Shaping a minibinder for a RidA family protein

An arginine on one of the target's helices offers a binder several things at once: a long side chain to lean on, a charged tip and an accessible backbone for hydrogen bonds. It belongs to a RidA family protein from Deminuibacter soli, paired here with a 94-residue minibinder. Nothing here has been tested at the bench, and all structures and effects on binding are a model's predictions.

The target sequence: MVYQVENGKITEYWVQTDRLGLEEQLKHNQQAAAVKTGGKAPYTAAVAANGLLYVSGQIGTDAGGNLVNTSFEVEAQQVMQNLGNVLQTHGLAYNNLVNVTIYLTSMQQYAAINEVYSRYFTGAFPARVCIAVQELPKQARVEIAAVAALQAVK

The starting binder: SLEEELEEIERKIKSLMMNIKIYLKNMKIYLPYYKKLMKEYKNTTDKKKKKKLKKELKEYMNLFKSYTKMIKALMKKMKKLMKKKKKVKKKMKR

Folding the sequences together gives this model.
Amino acid sequence: MVYQVENGKITEYWVQTDRLGLEEQLKHNQQAAAVKTGGKAPYTAAVAANGLLYVSGQIGTDAGGNLVNTSFEVEAQQVMQNLGNVLQTHGLAYNNLVNVTIYLTSMQQYAAINEVYSRYFTGAFPARVCIAVQELPKQARVEIAAVAALQAVK
Amino acid sequence: SLEEELEEIERKIKSLMMNIKIYLKNMKIYLPYYKKLMKEYKNTTDKKKKKKLKKELKEYMNLFKSYTKMIKALMKKMKKLMKKKKKVKKKMKR
Repeated sequence: MVYQVENGKITEYWVQTDRLGLEEQLKHNQQAAAVKTGGKAPYTAAVAANGLLYVSGQIGTDAGGNLVNTSFEVEAQQVMQNLGNVLQTHGLAYNNLVNVTIYLTSMQQYAAINEVYSRYFTGAFPARVCIAVQELPKQARVEIAAVAALQAVK
Repeated sequence: SLEEELEEIERKIKSLMMNIKIYLKNMKIYLPYYKKLMKEYKNTTDKKKKKKLKKELKEYMNLFKSYTKMIKALMKKMKKLMKKKKKVKKKMKR
């Protein structure tokens, strides 16, 4: 069975296989999460306290830890996906976000980050700050930290 | 109460559906962009530019694979909640 498909074929194949392949996919996701949490870094990916989930800054690394950075747009998308992965692990969604901090290495990317970022929300946006800093880990151009509500925002 | 339990299940299902729609929306928006990059890759003769395009195309393909994995995980959670919803509705009929 060939799994490598073009974008249109991925969309159609995904719809057809969603109902049956979920169990195998969860096993792979659990393995990837375990590898990520086994590092020596002096921080936790997310900490729950007082009804909130505090999410550590996410940069645009793939599952292997390599920075996805050929364009700012693809890097920013990887950051948003990594943020979504942390939220999903805790049973949350982007609409649970209440506070977002965006770090850029240049404000010239402000319009580009807004375009990517806004696509992850369907209603009200969370509170947000976006600032430029001198440097980010691994020569990243964007890093996003966030706080989510553990219950739906009312 | 069973009514409160049903309402919570329905809210969770709605939230999962919203996230699935977000991932699908992003894949749909970037598919034309990926196709544009593929055309540029096939048409460029500049070796340095061609190498950069090849790397970016691979990055987008991996991003789409990751979106697919996330959607599959959300669908599994939604399937569990649909089963739970059915049980709660059955109890309410009694």

That arginine is the target's R119. Binder helix 1 meets it with K25, I29 and Y30, and also covers target Y94 and Y120. Binder helix 2 runs from target T70 past Q81 to Q88. Each design mutates the reference, meaning the best binder so far, and is ranked against it.

Problem: K12 in helix 1 has no lasting contact, while E59 in helix 2 touches target V68 and V74 and hydrogen-bonds to N69 and T70. What do K12H and E59D do?

Solution: The design ranks about level, so the reference stays. H12 finds no partner, and D59 touches target V68 and keeps a hydrogen bond to T70. The shorter acid seems an adequate substitute, though it gives up the backbone bonds.

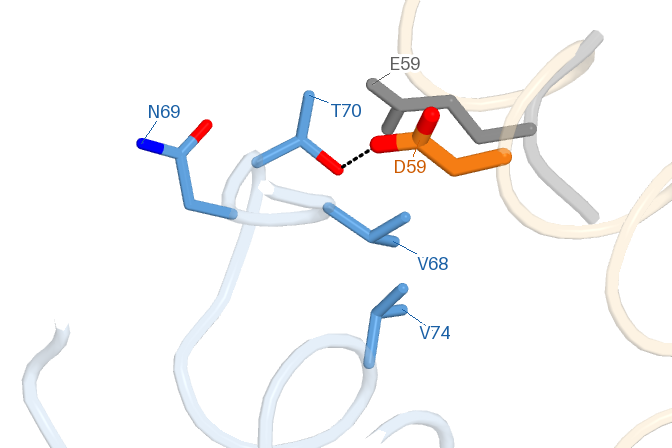
E59D is shown near target V68, N69, T70 and V74, with the old side chain gray, the new one orange and target residues blue. Here and below, any dashes link polar atoms that lie close in one sampled model; a bond that most other predictions lack is treated as absent in the text.

Problem: Neither L24 in helix 1 nor K69 in helix 2 steadily touches the target. How do L24V and K69S fare?

Solution: They rank lower, and the binder can no longer be placed reliably. Valine and serine both favor helices less than the residues they replace, so the cost may lie in the binder's own fold.

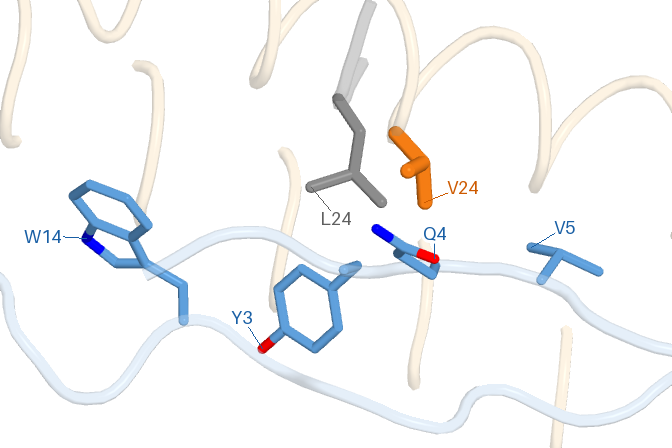
L24V is shown with target Y3, Q4, V5 and W14.

Problem: In helix 2, L63 rests against target Q77, Q78 and Q81, and K72 has no regular partner. What follows from L63I and K72R?

Solution: The ranking hardly moves, and neither mutation is kept. I63 loses the packing but retains a hydrogen bond from its backbone to target Q81, while R72 stays free. Leucine's exact shape appears dispensable here.

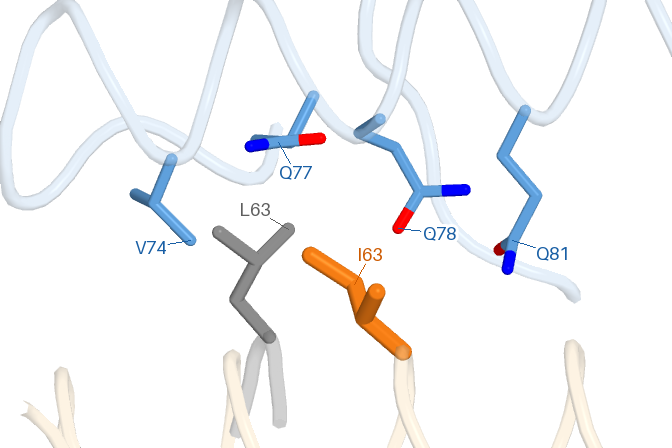
L63I is shown beside target V74, Q77, Q78 and Q81.

Problem: K25 lies along target R119 and hydrogen-bonds to its backbone, while E59 bonds to the target's T70 loop. What happens with K25D and E59W?

Solution: This design ranks far lower, with no dependable binding arrangement. Aspartate lacks lysine's reach and cannot donate its hydrogen bond, and tryptophan puts a bulky ring where an acid met the loop. Either could be responsible.

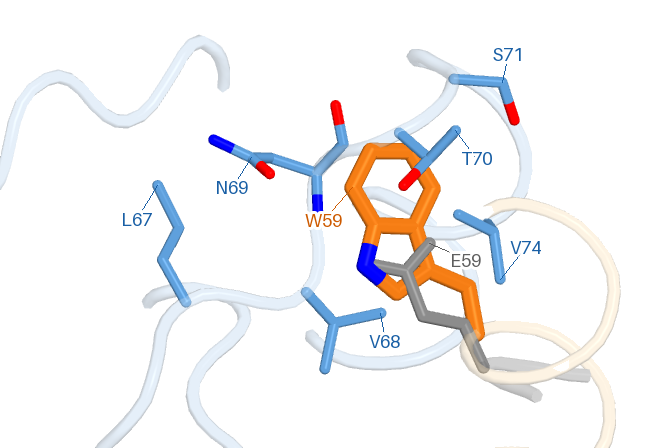
E59W is laid onto the reference pose near target V68, N69, T70 and V74.

Problem: L16 in helix 1 makes no stable contact, and Y67 in helix 2 touches target Q81 and hydrogen-bonds to Y120. Where do L16F and Y67F land?

Solution: The pair ranks higher and becomes the reference. F16 settles on target G91, and F67 still touches Q81 without the hydroxyl. As the binder shifts, its N19 gains a hydrogen bond to the backbone of target Y94, and its M70 backbone bonds to target Q88. Glycine's exposed backbone plausibly suits a flat ring, although either mutation could supply the gain.

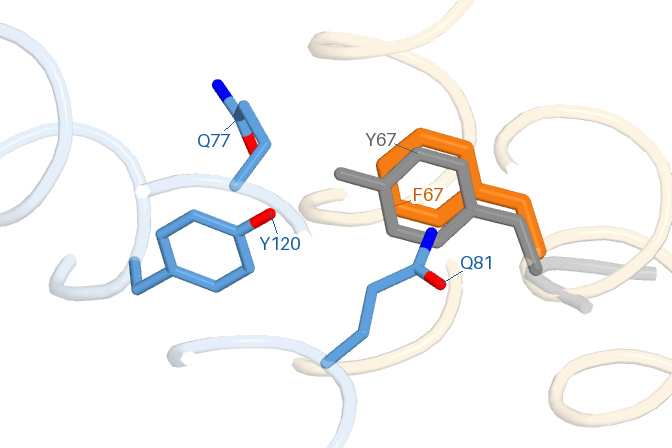
Y67F is shown with target Q77, Q81 and Y120.

Problem: K21 in helix 1 has no steady partner, whereas L74 in helix 2 leans on target Q88. What comes of K21W and L74Y?

Solution: The result ranks much lower, and its placement on the target is uncertain. Tyrosine may be too large for the spot leucine fills, but the added tryptophan could also be at fault.

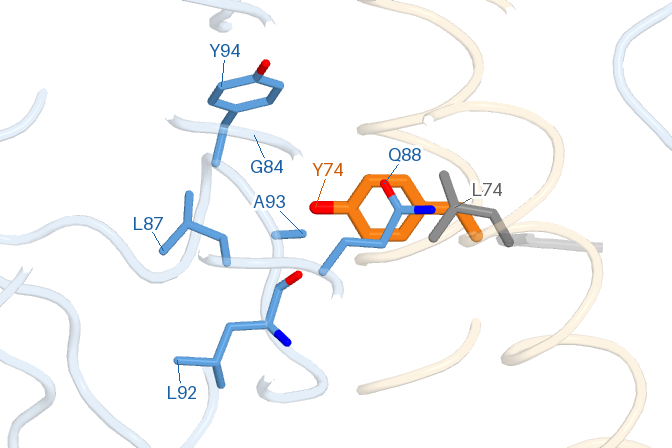
L74Y is laid onto the reference pose near target G84, L87, Q88 and Y94.

Problem: In helix 1, I22 sits against target Y120 and T122, and I29 against R119. How does the binder respond to I22M and I29P?

Solution: It ranks far lower. M22 keeps the same partners, but P29 only grazes target R119, and hydrogen bonds from binder S15 to target N95 and binder N26 to target Q77 disappear. Proline, which interrupts a helix's backbone hydrogen bonding, is the likelier cause.

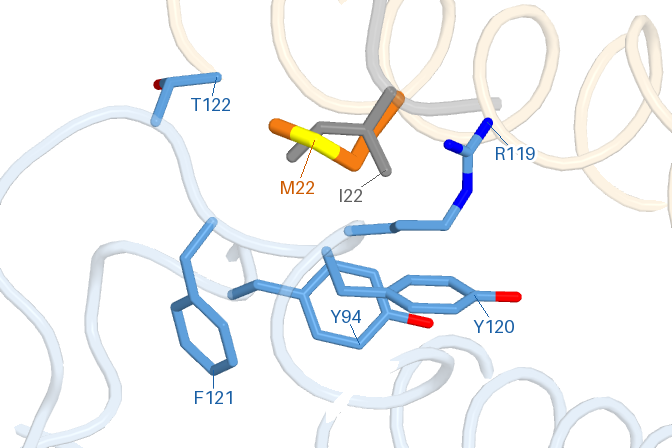
I22M is shown among target Y94, R119, Y120 and T122.

Problem: Also in helix 1, R11 touches target A152, and K28 has no persistent contact. What is the effect of R11N and K28W?

Solution: Together they rank lower. Neither new side chain engages the target, though binder M75 now reaches target W14. Losing the arginine's contact may matter, as may leaving a large hydrophobic ring without a partner.

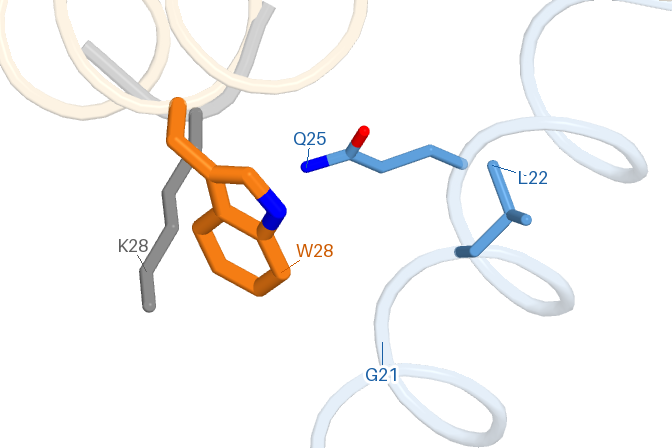
K28W is shown with target G21, L22 and Q25.

Problem: Midway along helix 1, Y23 nestles against target Y94 and Y120, and M27 touches target Y13. What about Y23L and M27F?

Solution: The design ranks far below the reference. L23 scarcely reaches the two tyrosines, F27 holds no contact, and binder M70 loses its backbone bond to target Q88. Leucine probably cannot replace an aromatic ring on this patch, though the loss at position 27 may contribute.

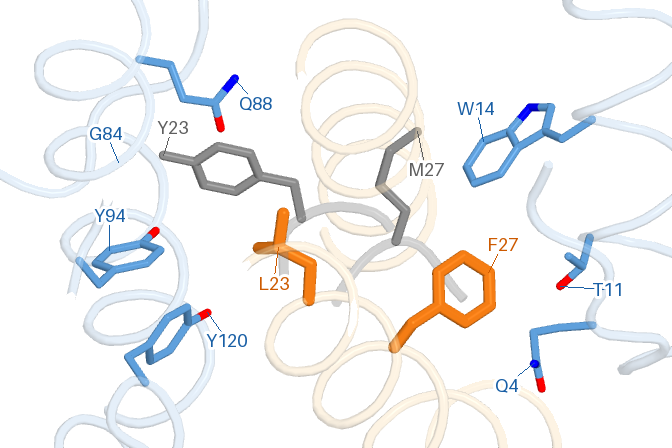
Y23L and M27F are shown with target W14, Q88, Y94 and Y120.

Problem: Y23 contacts target Y94 and Y120, and a turn away N26 touches target Y120 and hydrogen-bonds to Q77. How do Y23F and N26D compare?

Solution: They rank far lower, and no trustworthy pose emerges. Both mutations roughly preserve shape, which points to polar chemistry: the missing hydroxyl, the replacement of a neutral amide by a charge, or both.

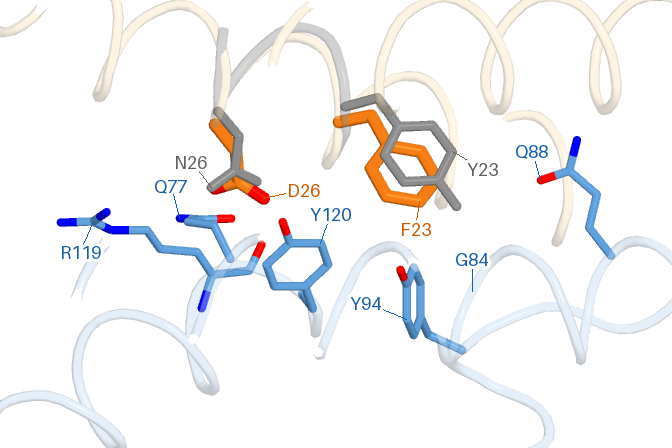
Y23F and N26D are laid onto the reference pose near target Q77, Q88, Y94 and Y120.

Problem: L31 in helix 1 has no consistent target contact, and L74 rests on target Q88. What do L31A and L74V bring?

Solution: A much lower rank follows. A31 remains unengaged, and V74 only brushes target Q88. Valine may be too short for that contact, while alanine may remove packing within the binder.

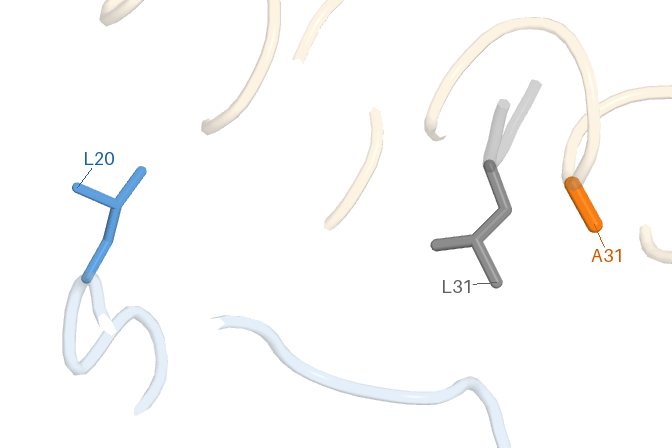
L31A is shown with target L20.

Problem: I29 lies against target R119, and A73 in helix 2 just skims target Q88. Where do I29W and A73D leave the design?

Solution: It ranks lower. W29 still meets target R119 and D73 still skims Q88, but the binder moves and its S15 loses the hydrogen bond to target N95. Other contacts form, so the interface offers no clear explanation.

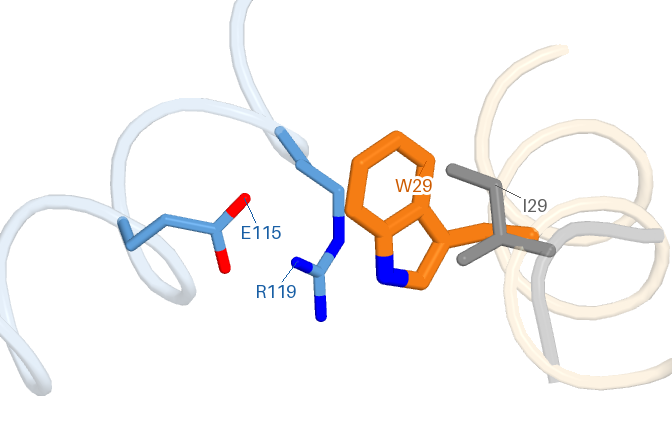
I29W is shown beside target E115 and R119.

Problem: In the current reference, K12 grazes target G91, and E59 touches target V68 and hydrogen-bonds to N69 and T70. What do K12H and E59D do in this setting?

Solution: This time they rank higher, and both are carried forward. H12 rests on target G91, and D59 keeps a hydrogen bond to T70. Binder S15 trades its bond to target N95 for packing against L92 and A93, and binder F16 reaches target Q88. The same pair made little difference before L16F and Y67F, which may have positioned helix 1 so that histidine can reach the loop.

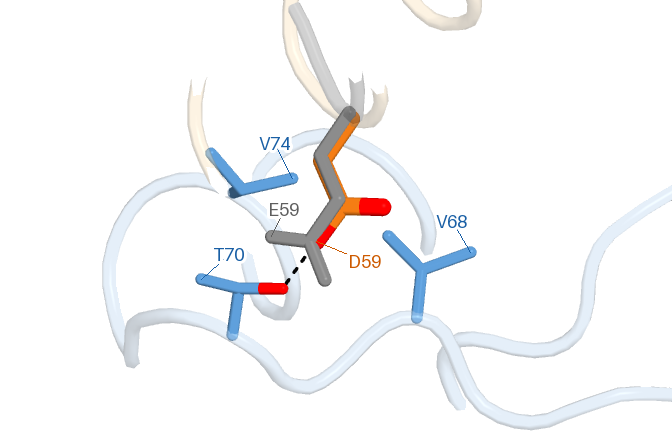
E59D is shown with target V68, T70 and V74.

Problem: E4 and K87 lie near opposite ends of the binder chain, neither in steady contact with the target. How do E4D and K87R fare?

Solution: The design ranks higher and takes over as the reference. Neither new residue engages the target. In the shifted pose, binder N19 packs against target Q88, while binder K77 loses a bond to that residue's backbone. These contacts do not readily explain the gain.

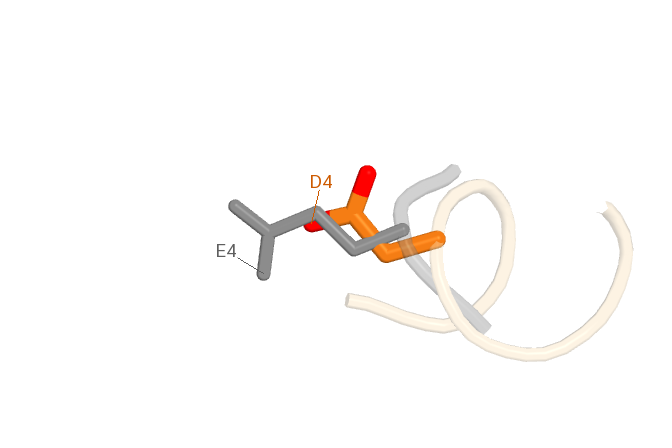
E4D is shown with no target residue close enough to draw.

Problem: I9 in helix 1 has no stable partner, while Y23 now hydrogen-bonds to target Q88 and Y94 and touches Y120. What results from I9T and Y23N?

Solution: The pair ranks far lower. T9 stays free, and N23 bonds to target Q81 in place of the tyrosine's partners. Binder H12 and S15 also lose hold of target G91. A small amide seemingly cannot supply tyrosine's combination of reach and packing, though I9T may share the blame.

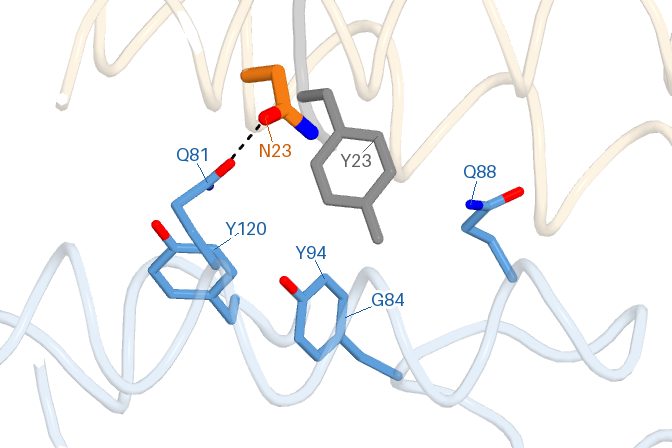
Y23N is shown among target Q81, Q88, Y94 and Y120.

Problem: E8 in helix 1 makes no lasting contact, and M70 in helix 2 lies across target Q81 and N85. What happens with E8N and M70L?

Solution: This design ranks lower. N8 has no partner, while L70 keeps methionine's contacts and adds a backbone bond to target Q88. However, binder S15 lets go of target G91, L92 and A93, suggesting that helix 2 gains contacts at the expense of helix 1.

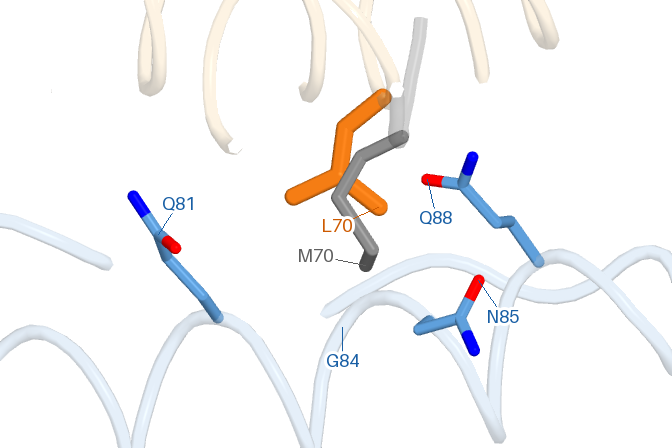
M70L is shown with target Q81, G84, N85 and Q88.

Problem: S15 hydrogen-bonds to the backbone of target G91 and touches L92 and A93, while M70 meets target Q81 and N85. How do S15G and M70L compare?

Solution: They rank lower. L70 behaves as before, G15 makes only glancing contact with target A93 and N95, and binder H12 and N19 lose target G91 and Q88, respectively. Glycine removes a hydroxyl and may loosen the helix. M70L is also suspect, being common to two lower-ranked designs, but it is never tested alone.

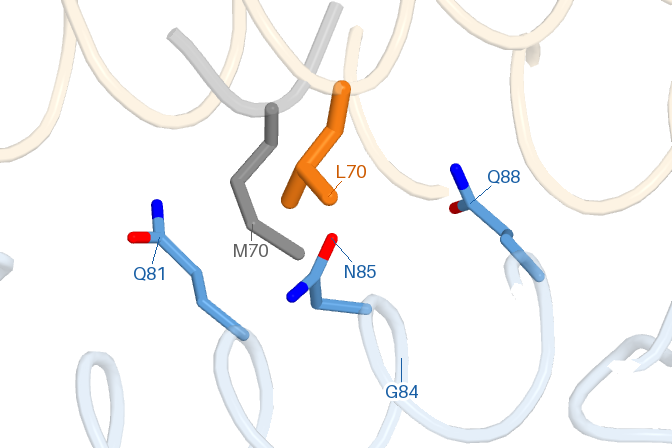
M70L, here paired with S15G, is shown near target Q81, G84, N85 and Q88.

The best design overall carries E4D, K12H, L16F, E59D, Y67F and K87R. It ranks far higher than the start, and its interface is predicted with confidence.

Its sequence: SLEDELEEIERHIKSFMMNIKIYLKNMKIYLPYYKKLMKEYKNTTDKKKKKKLKKELKDYMNLFKSFTKMIKALMKKMKKLMKKKKRVKKKMKR

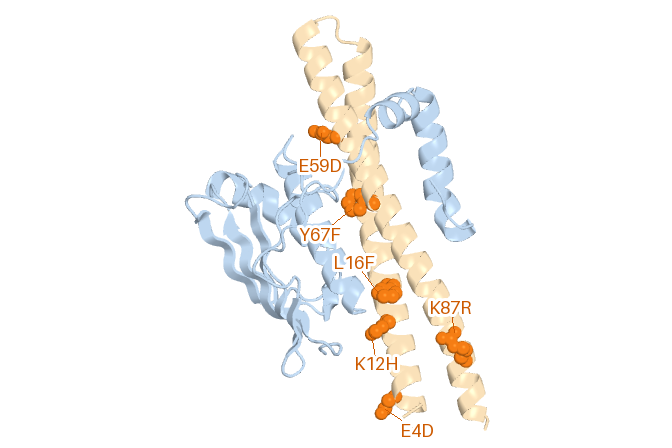
The whole complex is shown with the target pale blue, the binder pale orange and the side chains that differ from the start as orange spheres.

What does this target want from a binder? Mutations come in pairs throughout, so preferences at single positions are inferences. At the center of helix 1, the predictions favor tyrosine at 23, which packs against target Y94 and Y120 and hydrogen-bonds to Q88 and Y94. Around it sit the binder's hydrophobic I22 and the neutral amides N19 and N26, which bond to target Q88 and Q77, respectively. The target's G91 loop suits flat rings at binder positions 12 and 16, with serine at 15. Target R119 is met by the binder's long, positive K25, hydrophobic I29 and hydrogen-bonding Y30.

On helix 2, the predictions favor an acid at 59 for target T70, phenylalanine at 67 and methionine at 70 over target Q81, and a medium-sized leucine at 74 against target Q88. They argue against replacing Y23, resizing L74, reversing the charge at 25, placing tryptophan at 29 or 59, and putting proline or glycine within helix 1. They also favor revisiting neutral mutations once the reference has changed, since the same side chain can find a partner in a new pose.